Scientist: The target is a PepSY domain-containing protein from Hyphomicrobiales.

Target sequence: MRVITSTAILVLSTLPALADRAVTEDERAKLVAAAQAEGCSGGKFEMDEDDQQFEVDDAVCADGKKYDLKFDMQMKLKRKNLD

Starting antibody Fv, numbered sequentially along each chain: VH: QVQLVQSGAEVKKPGSSVKVSCKASGGTSDLYYIGWVRQAPGQGLEWVGSVFYLTERKNYARKFQGRVTITADKSSNIAYMELTSLRFEDTAVYYCARTQLHYDSKGDTVRYEGMDVWGQGTTVTVSS VL: QSALTQPPSASGSPGQSVTISCTGTYNNIGGYNDVSWYQQHAGKVPKLMIFEVSKRPSGVPDRFSGSKSGNTASLTVSGLQAEDEADYYCSSGTKNPGSYVFGGGTKLTVL

In silico complex, binder last:
Amino acid sequence: MRVITSTAILVLSTLPALADRAVTEDERAKLVAAAQAEGCSGGKFEMDEDDQQFEVDDAVCADGKKYDLKFDMQMKLKRKNLD
Amino acid sequence: QVQLVQSGAEVKKPGSSVKVSCKASGGTSDLYYIGWVRQAPGQGLEWVGSVFYLTERKNYARKFQGRVTITADKSSNIAYMELTSLRFEDTAVYYCARTQLHYDSKGDTVRYEGMDVWGQGTTVTVSS
Amino acid sequence: QSALTQPPSASGSPGQSVTISCTGTYNNIGGYNDVSWYQQHAGKVPKLMIFEVSKRPSGVPDRFSGSKSGNTASLTVSGLQAEDEADYYCSSGTKNPGSYVFGGGTKLTVL
């Protein structure tokens, strides 16, 4: 008579990382204006769901260089990094 | 229709401070600056500074750096200008004015629509 | 002392045209299209007449027009009327978005 020991496998469920999403039309209008207030234009706009922040990648700023910008949900600049 | 209503006249002594408020009503967008422009008696318009309501970014004229603080409260739609270390030459009418931005989705650009709405002005008199 | 230079006065007779100049540098008028003109009657608040070099707000008559060439902006008032007698100020954006400079003003007299 074989005793079957049930091994409980603890499955550590990791939440899937949220992918960046495209910004809405209203969000885009705000981000264009927010970036322009920093002297920057152009770039690609995304919402980072994990970090709850807006991203503007490859914006061209007043010195002619490309920057990555991050804004919080209140549209305040969090970060401006040279690309 | 947008209106800007400013706080009442102030009489101040040299070396003191004044804080002027500017309440916006009737707007539907936060894509605007509140700018502060003063006019001494018999003189022209002089830009003091601004705040972008959306981001709360501030800009000050070099002449006022170190003495002026401009703020905005997005929840109440009230902007403030505080001027410290007052001098006799700070006697002026202080206006707030709105600059509306227009977003153009075709070009992903904004353009500035000028100071299209002005407050009634706040007279600040610096007198000993 | 104003960053933008305007003539202190200008004049014209009813029905004529008058042009007011506003001269800056490449750091303002020459480099930026955020150029505006304001009318101020004695004892009144300023009124926007022209923005973005040449655009009129709703309600401003088309006899008010704006332009620029190089570092100089111009306001032209055609069909001059007595009510146009006022002070006129130009303004320009700068490299710092939301920052402005003003001209010293021009007193327009209708003769």

All structures and binding outcomes here come from a model's predictions, with nothing measured in the lab.

The first design has heavy R57->K and Y103->F. R57 forms a salt bridge with target E38 and a hydrogen bond to the A37 backbone, while Y103 lies against target R28, A29 and V32. What happens?

Colleague: It ranks about level with the start, which stays in place. K57 keeps the salt bridge without the hydrogen bond, and F103 still meets target A29 and V32. Preserving the charge and the ring probably explains the tolerance.

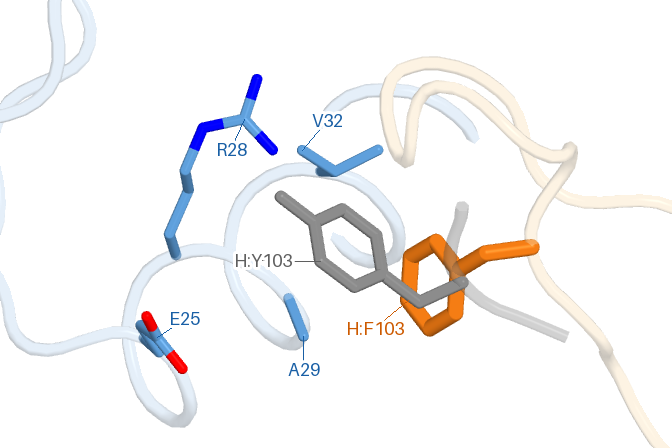
Heavy Y103->F beside target R28, A29 and V32, with the old side chain gray, the new one orange and the target blue. Here and below, any dashes link polar atoms that lie close in one sampled model; the description keeps to bonds found in a majority of the models.

Scientist: What about heavy L54->Y, S105->I and D108->N? L54 rests on target K30 and M75, S105 grazes E25, and D108 pairs with R28.

Colleague: The predicted effect is strongly negative. The model cannot place this antibody reliably, so I can only suggest crowding at 54 or the lost charge at 108.

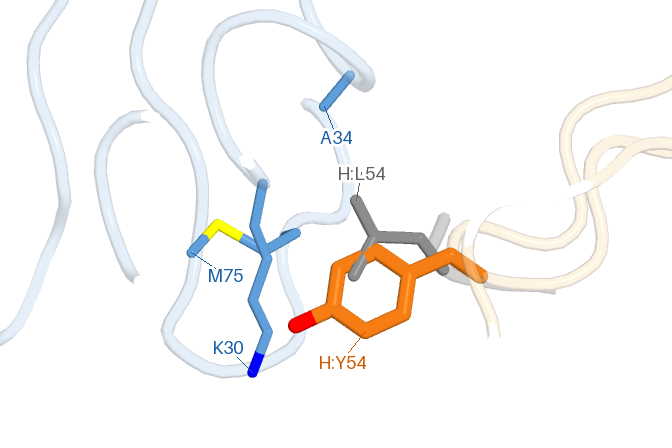
Heavy L54->Y near target K30, A34 and M75.

Scientist: Suppose heavy Y103->F comes with R57->Y and Y112->H. Y112 only brushes target Q36.

Colleague: That ranks far below the start, with no dependable binding geometry. F103 was tolerated earlier, so suspicion falls on the other changes, especially removing the charge facing target E38.

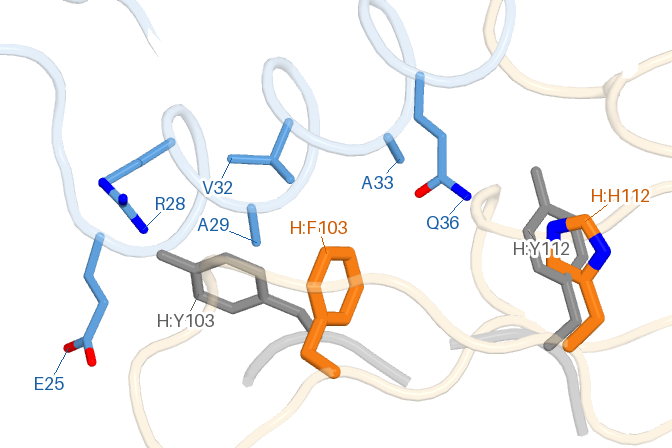
Heavy Y103->F and Y112->H with target R28, A29, V32 and Q36.

Scientist: And heavy L31->F, K58->T and V110->F? L31 touches target K30, V110 touches A33 and Q36, and K58 has no lasting contact.

Colleague: This outperforms the start in silico and becomes the best design so far. F31 covers target A29, K30 and A33. F110 covers A29, V32 and A33, and its backbone hydrogen-bonds to Q36. T58 makes no steady contact. Alanines leave room on a helix face that broad rings plausibly fill, though no change is tested alone.

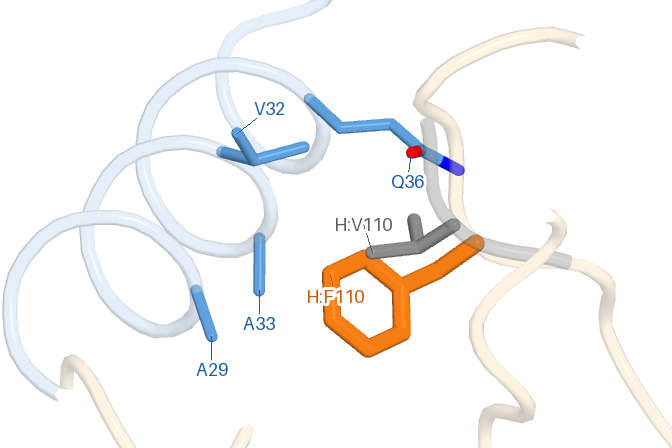
Heavy V110->F against target A29, V32, A33 and Q36.

Scientist: From there, take heavy F110->L and Y112->V, replacing the ring on that helix and the tyrosine skimming target Q36.

Colleague: By the model, it is much less likely to bind. L110 touches target V32, A33 and Q36 but loses A29 and the hydrogen bond, while V112 loses touch. Being hydrophobic may not be enough without the rings' reach.

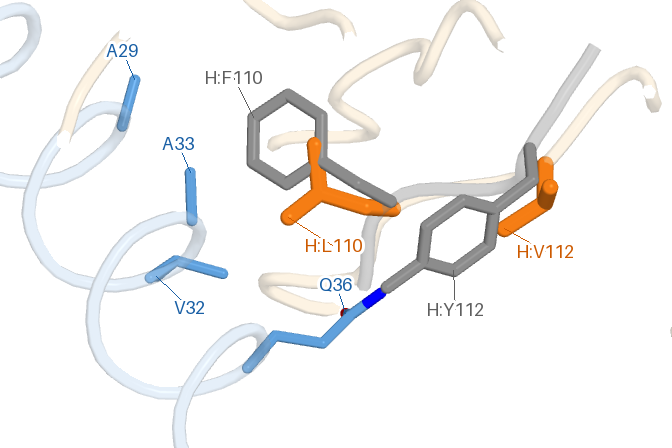
Heavy F110->L and Y112->V near target A29, V32, A33 and Q36.

Scientist: How do heavy L54->Y, T55->L and R57->W fare? L54 and T55 share target M75, T55 also meets A34, and R57 pairs with E38.

Colleague: They rank far lower than the best design so far. Y54 keeps leucine's partners, L55 sits on target A33 and A34, and W57 holds A37 but loses E38. Heavy E56 also loses its salt bridge to target K76, so the added bulk seems to disrupt this loop's charge pairing.

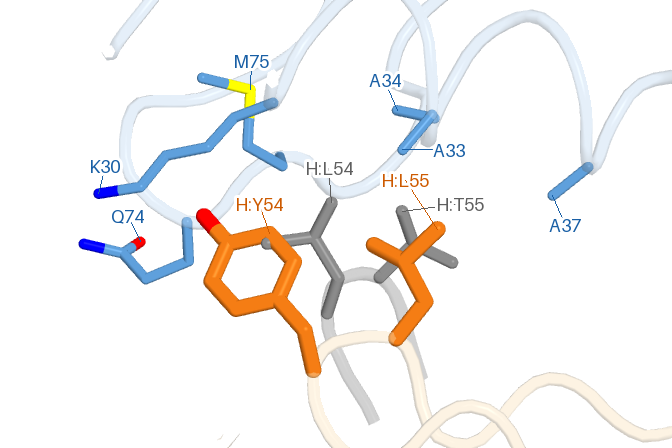
Heavy L54->Y and T55->L among target K30, A33, A34 and M75.

Scientist: Then consider heavy Y32->N and T55->S. Y32 has no steady partner, and T55 leans on target A34 and M75.

Colleague: The predicted effect is positive, and both changes carry forward. N32 has no steady partner either, and S55 touches the target only lightly. But heavy D30 gains a salt bridge to target K30, and heavy L54 reaches A34. The smaller side chains may let their neighbors settle closer.

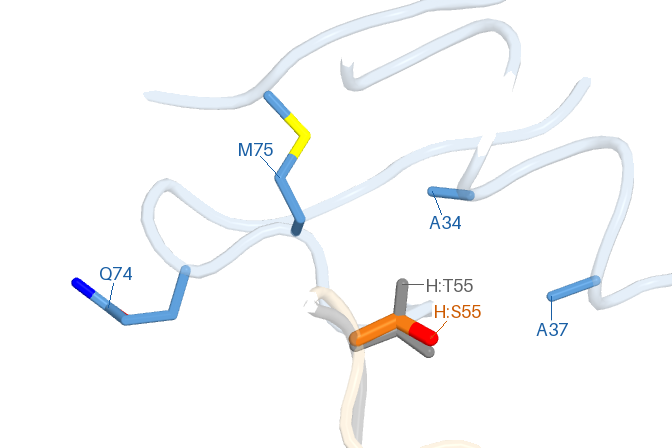
Heavy T55->S near target A34, A37, Q74 and M75.

Scientist: What of heavy L54->E, R57->D and Y112->K? L54 now lies on target K30, A34 and M75, R57 still pairs with E38, and Y112 brushes Q36.

Colleague: The design underperforms badly in silico, and its placement is uncertain. D57 would likely repel target E38, and E54 would put charge against a largely nonpolar patch.

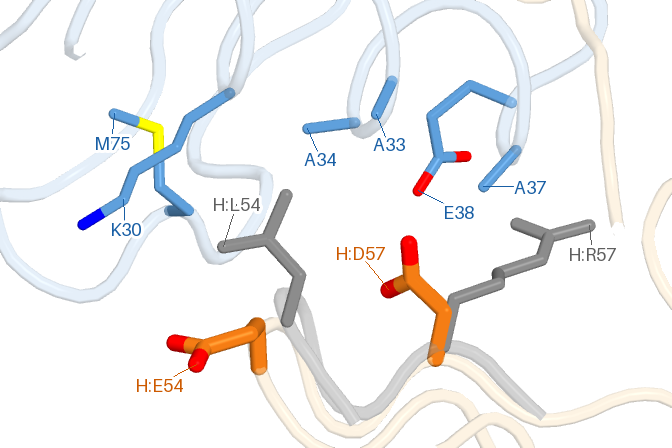
Heavy L54->E and R57->D, overlaid on the earlier pose, with target K30, A34, E38 and M75.

Scientist: And heavy Y33->M with R57->Y? Y33 just reaches target A37, where R57 also rests beside E38.

Colleague: It ranks much lower, and the model settles on no convincing complex. Tyrosine cannot replace the salt bridge, a plausible cost, although M33 may contribute.

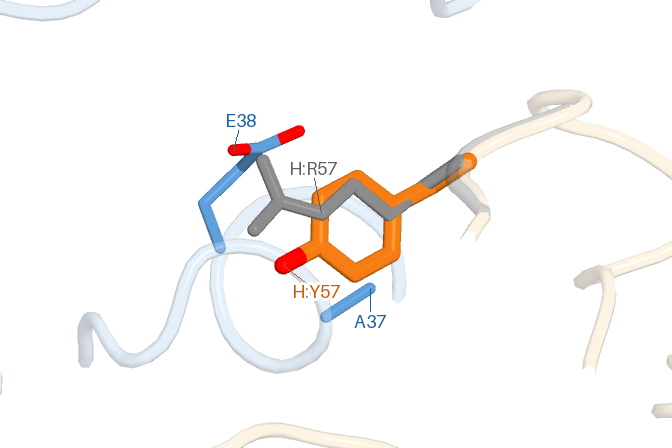
Heavy R57->Y, overlaid on the earlier pose, beside target A37 and E38.

Scientist: Take heavy F31->R and F110->T, replacing the rings that share target A33.

Colleague: The predicted effect is large and negative, with no trustworthy pose. Threonine probably covers too little helix, and arginine would bring positive charge near target K30.

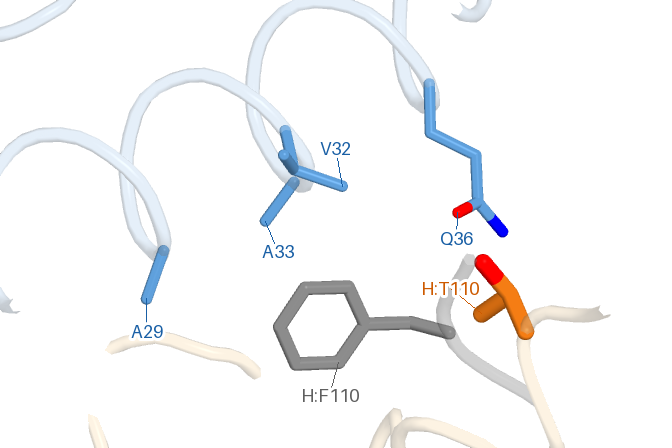
Heavy F110->T, overlaid on the earlier pose, near target A29, V32, A33 and Q36.

Scientist: What if those same helix-facing rings revert, with heavy F31->L and F110->V?

Colleague: Binding becomes far less likely, by the model. L31 hardly reaches target A33, and V110 touches A33 and Q36 without the hydrogen bond. Heavy Y103 regains target A29 and V32, apparently without compensating. This supports the value of the rings as a pair.

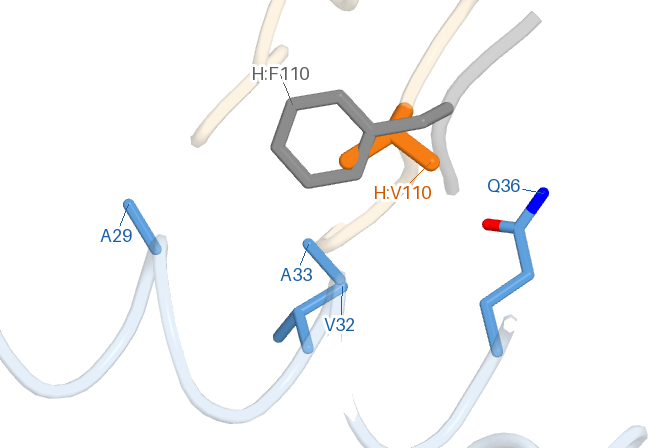
Heavy F110->V near target A29, V32, A33 and Q36.

Scientist: How about heavy L54->T and R57->N, at the residues meeting target M75 and E38 respectively?

Colleague: That falls far down the ranking, with no reliable placement. Both side chains are shorter, so I suspect lost nonpolar contact, lost charge pairing, or both.

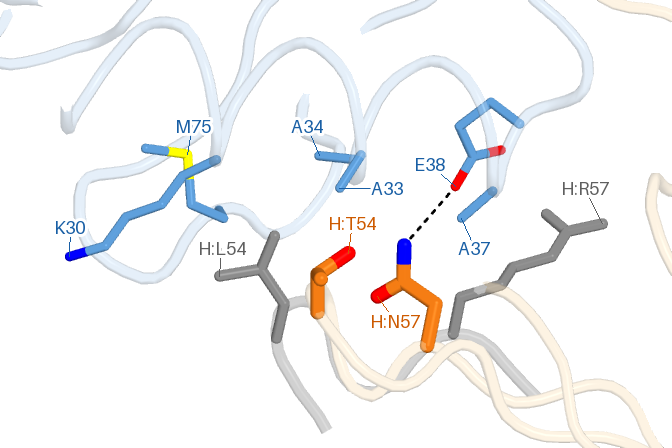
Heavy L54->T and R57->N near target K30, A34, E38 and M75.

Scientist: Now heavy F31->Y and F110->W. F31 spans target A29, K30 and A33, and F110 lies over V32 and A33.

Colleague: It underperforms the best design so far in silico. Y31 hydrogen-bonds to the target's K30 backbone, and W110 to the A29 backbone. Yet heavy D30 loses its salt bridge and heavy L54 loses target A34. The larger rings may gain their bonds at their neighbors' expense.

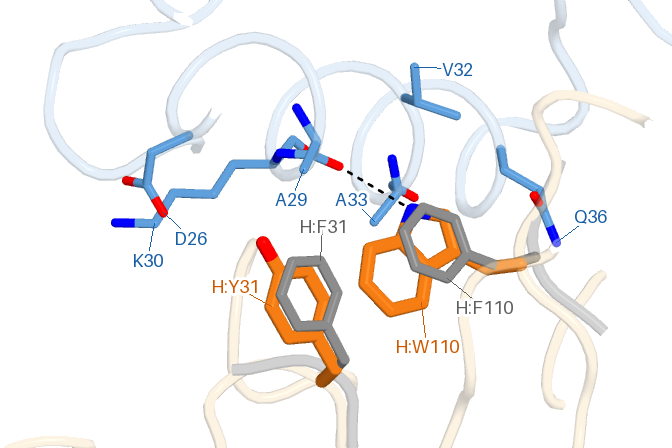
Heavy F31->Y and F110->W with target A29, K30, V32 and A33.

Scientist: And heavy L54->T with S55->Y? L54 rests on target K30, A34 and M75, while S55 skims A34, A37 and Q74 through K76.

Colleague: The predicted effect is sharply negative, and the pose is unresolved. Tyrosine may not fit where serine sits, and threonine offers less nonpolar surface than leucine.

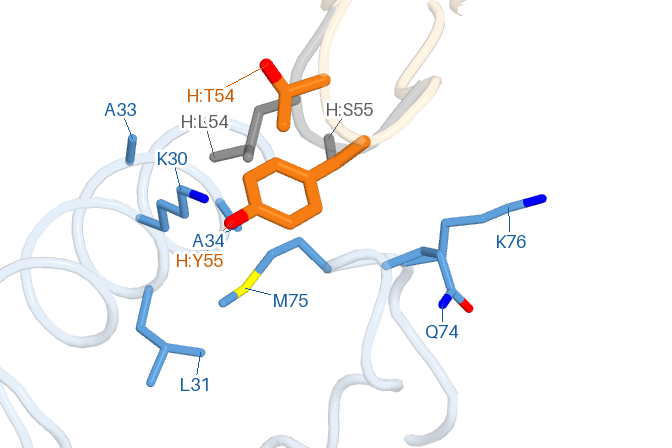
Heavy L54->T and S55->Y, overlaid on the earlier pose, among target K30, A34, Q74, M75 and K76.

Scientist: What about heavy F31->Q and F52->H? F31 covers target A29, K30 and A33, and F52 covers A33 and A37.

Colleague: The model finds this much less likely to bind and cannot position it with confidence. Alanine side chains offer no hydrogen-bond partners, so polar replacements probably suit them poorly.

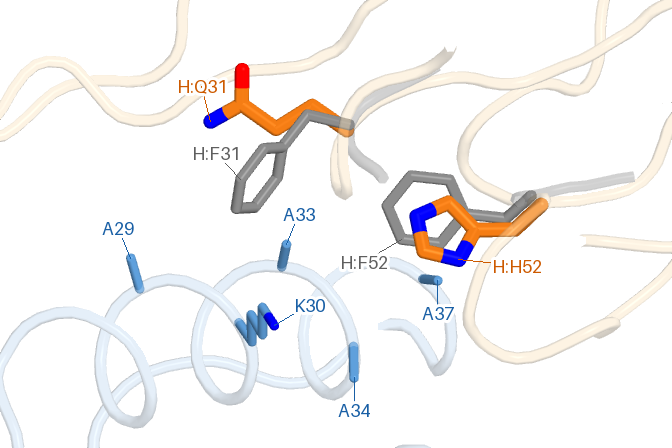
Heavy F31->Q and F52->H, overlaid on the earlier pose, along target A29, K30, A33 and A37.

Scientist: Suppose heavy S55->T and F110->V, reverting the light contact near target M75 and the ring over V32 and A33.

Colleague: It ranks lower. T55 regains target A34 and M75, but V110 holds only A33. The drop is smaller than when V110 came with L31, hinting that F31 helps, though position 55 differs too.

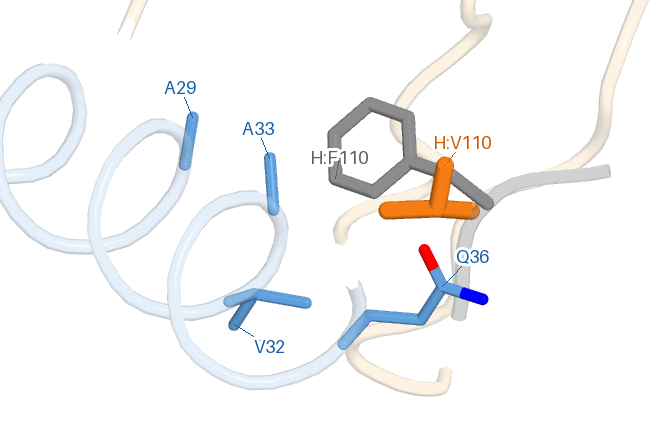
Heavy F110->V beside target A29, V32, A33 and Q36.

Scientist: And heavy F52->L, S55->T and E56->W? F52 lies on target A33 and A37, S55 grazes the M75 region, and E56 pairs with K76.

Colleague: In silico it underperforms by a wide margin. L52 scarcely reaches target A37, T55 meets A34 and M75, and W56 touches K76 without a salt bridge. Losing both helix coverage and a charge pair is the likely cost.

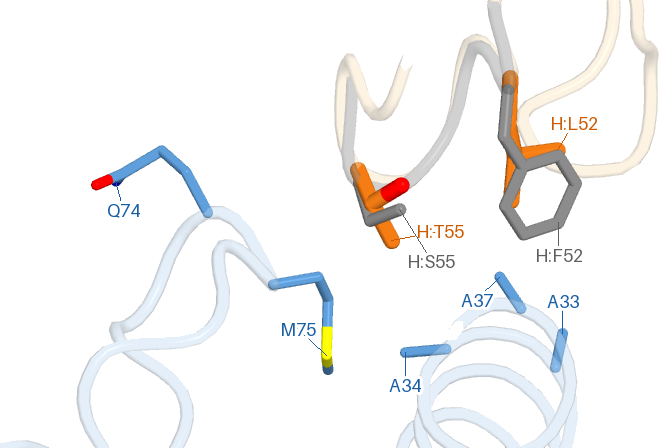
Heavy F52->L and S55->T near target A33, A34, A37 and M75.

Scientist: What do heavy Y53->H and E113->Q do? Neither old residue steadily touches the target.

Colleague: The design ranks higher, so both are kept. The new residues make no steady contact either, but heavy Y112 gains a hydrogen bond to target Q36, while heavy L54 loses A34. Any benefit looks indirect, and the contacts don't establish its cause.

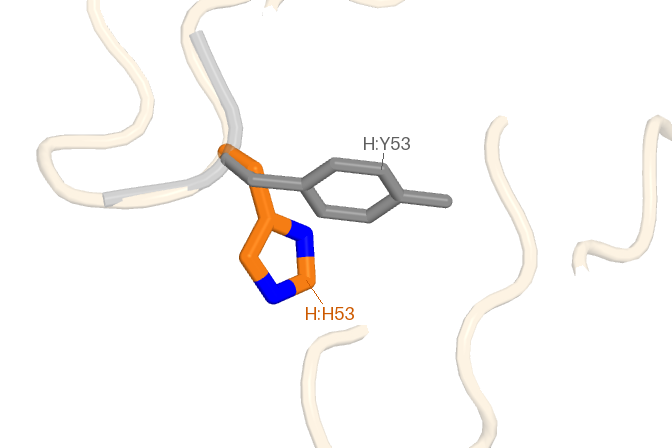
Heavy Y53->H, with no target residue close enough to draw.

Scientist: Which design comes out best overall?

Colleague: That last one, which ranks far above the start and has a confidently predicted interface. It carries heavy L31->F, Y32->N, Y53->H, T55->S, K58->T, V110->F and E113->Q.

Final sequence: VH: QVQLVQSGAEVKKPGSSVKVSCKASGGTSDFNYIGWVRQAPGQGLEWVGSVFHLSERTNYARKFQGRVTITADKSSNIAYMELTSLRFEDTAVYYCARTQLHYDSKGDTFRYQGMDVWGQGTTVTVSS VL: QSALTQPPSASGSPGQSVTISCTGTYNNIGGYNDVSWYQQHAGKVPKLMIFEVSKRPSGVPDRFSGSKSGNTASLTVSGLQAEDEADYYCSSGTKNPGSYVFGGGTKLTVL

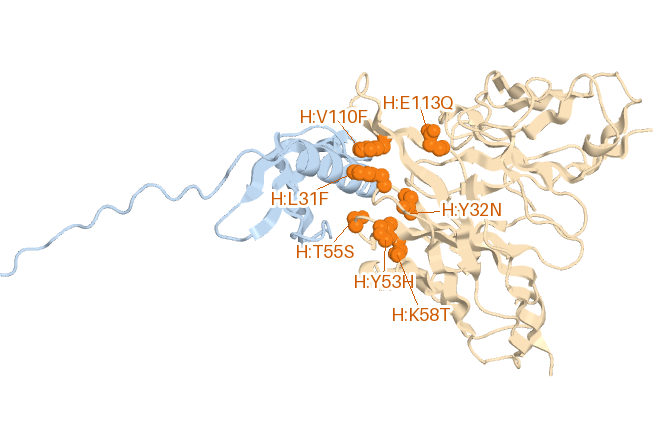
The final complex, with the target pale blue, the antibody pale orange and changed side chains as orange spheres.

Scientist: So what does this target want from a binder?

Colleague: The predictions favor nonpolar cover for its helix face at A29, V32, A33 and A37, supplied by phenylalanines at heavy 31, 52 and 110. Heavy L54 lies against target K30 and M75, with a small serine beside it at 55.

Around that core, they favor complementary charges: heavy D30 to target K30, heavy E56 to K76, heavy D108 to R28, and heavy R57 to E38, where lysine also appears tolerated. Heavy Y112 and the F110 backbone hydrogen-bond to target Q36, heavy K74 bonds to the target's Q74 backbone, and light P97 rests on target Q36, A37 and G39.

They disfavor smaller or polar replacements for the phenylalanines and, less severely, enlarging 31 and 110 together. They also disfavor bulk at heavy 54 and 55, and removing the positive charge at 57. Because the changes came in groups, each single-position preference remains an inference.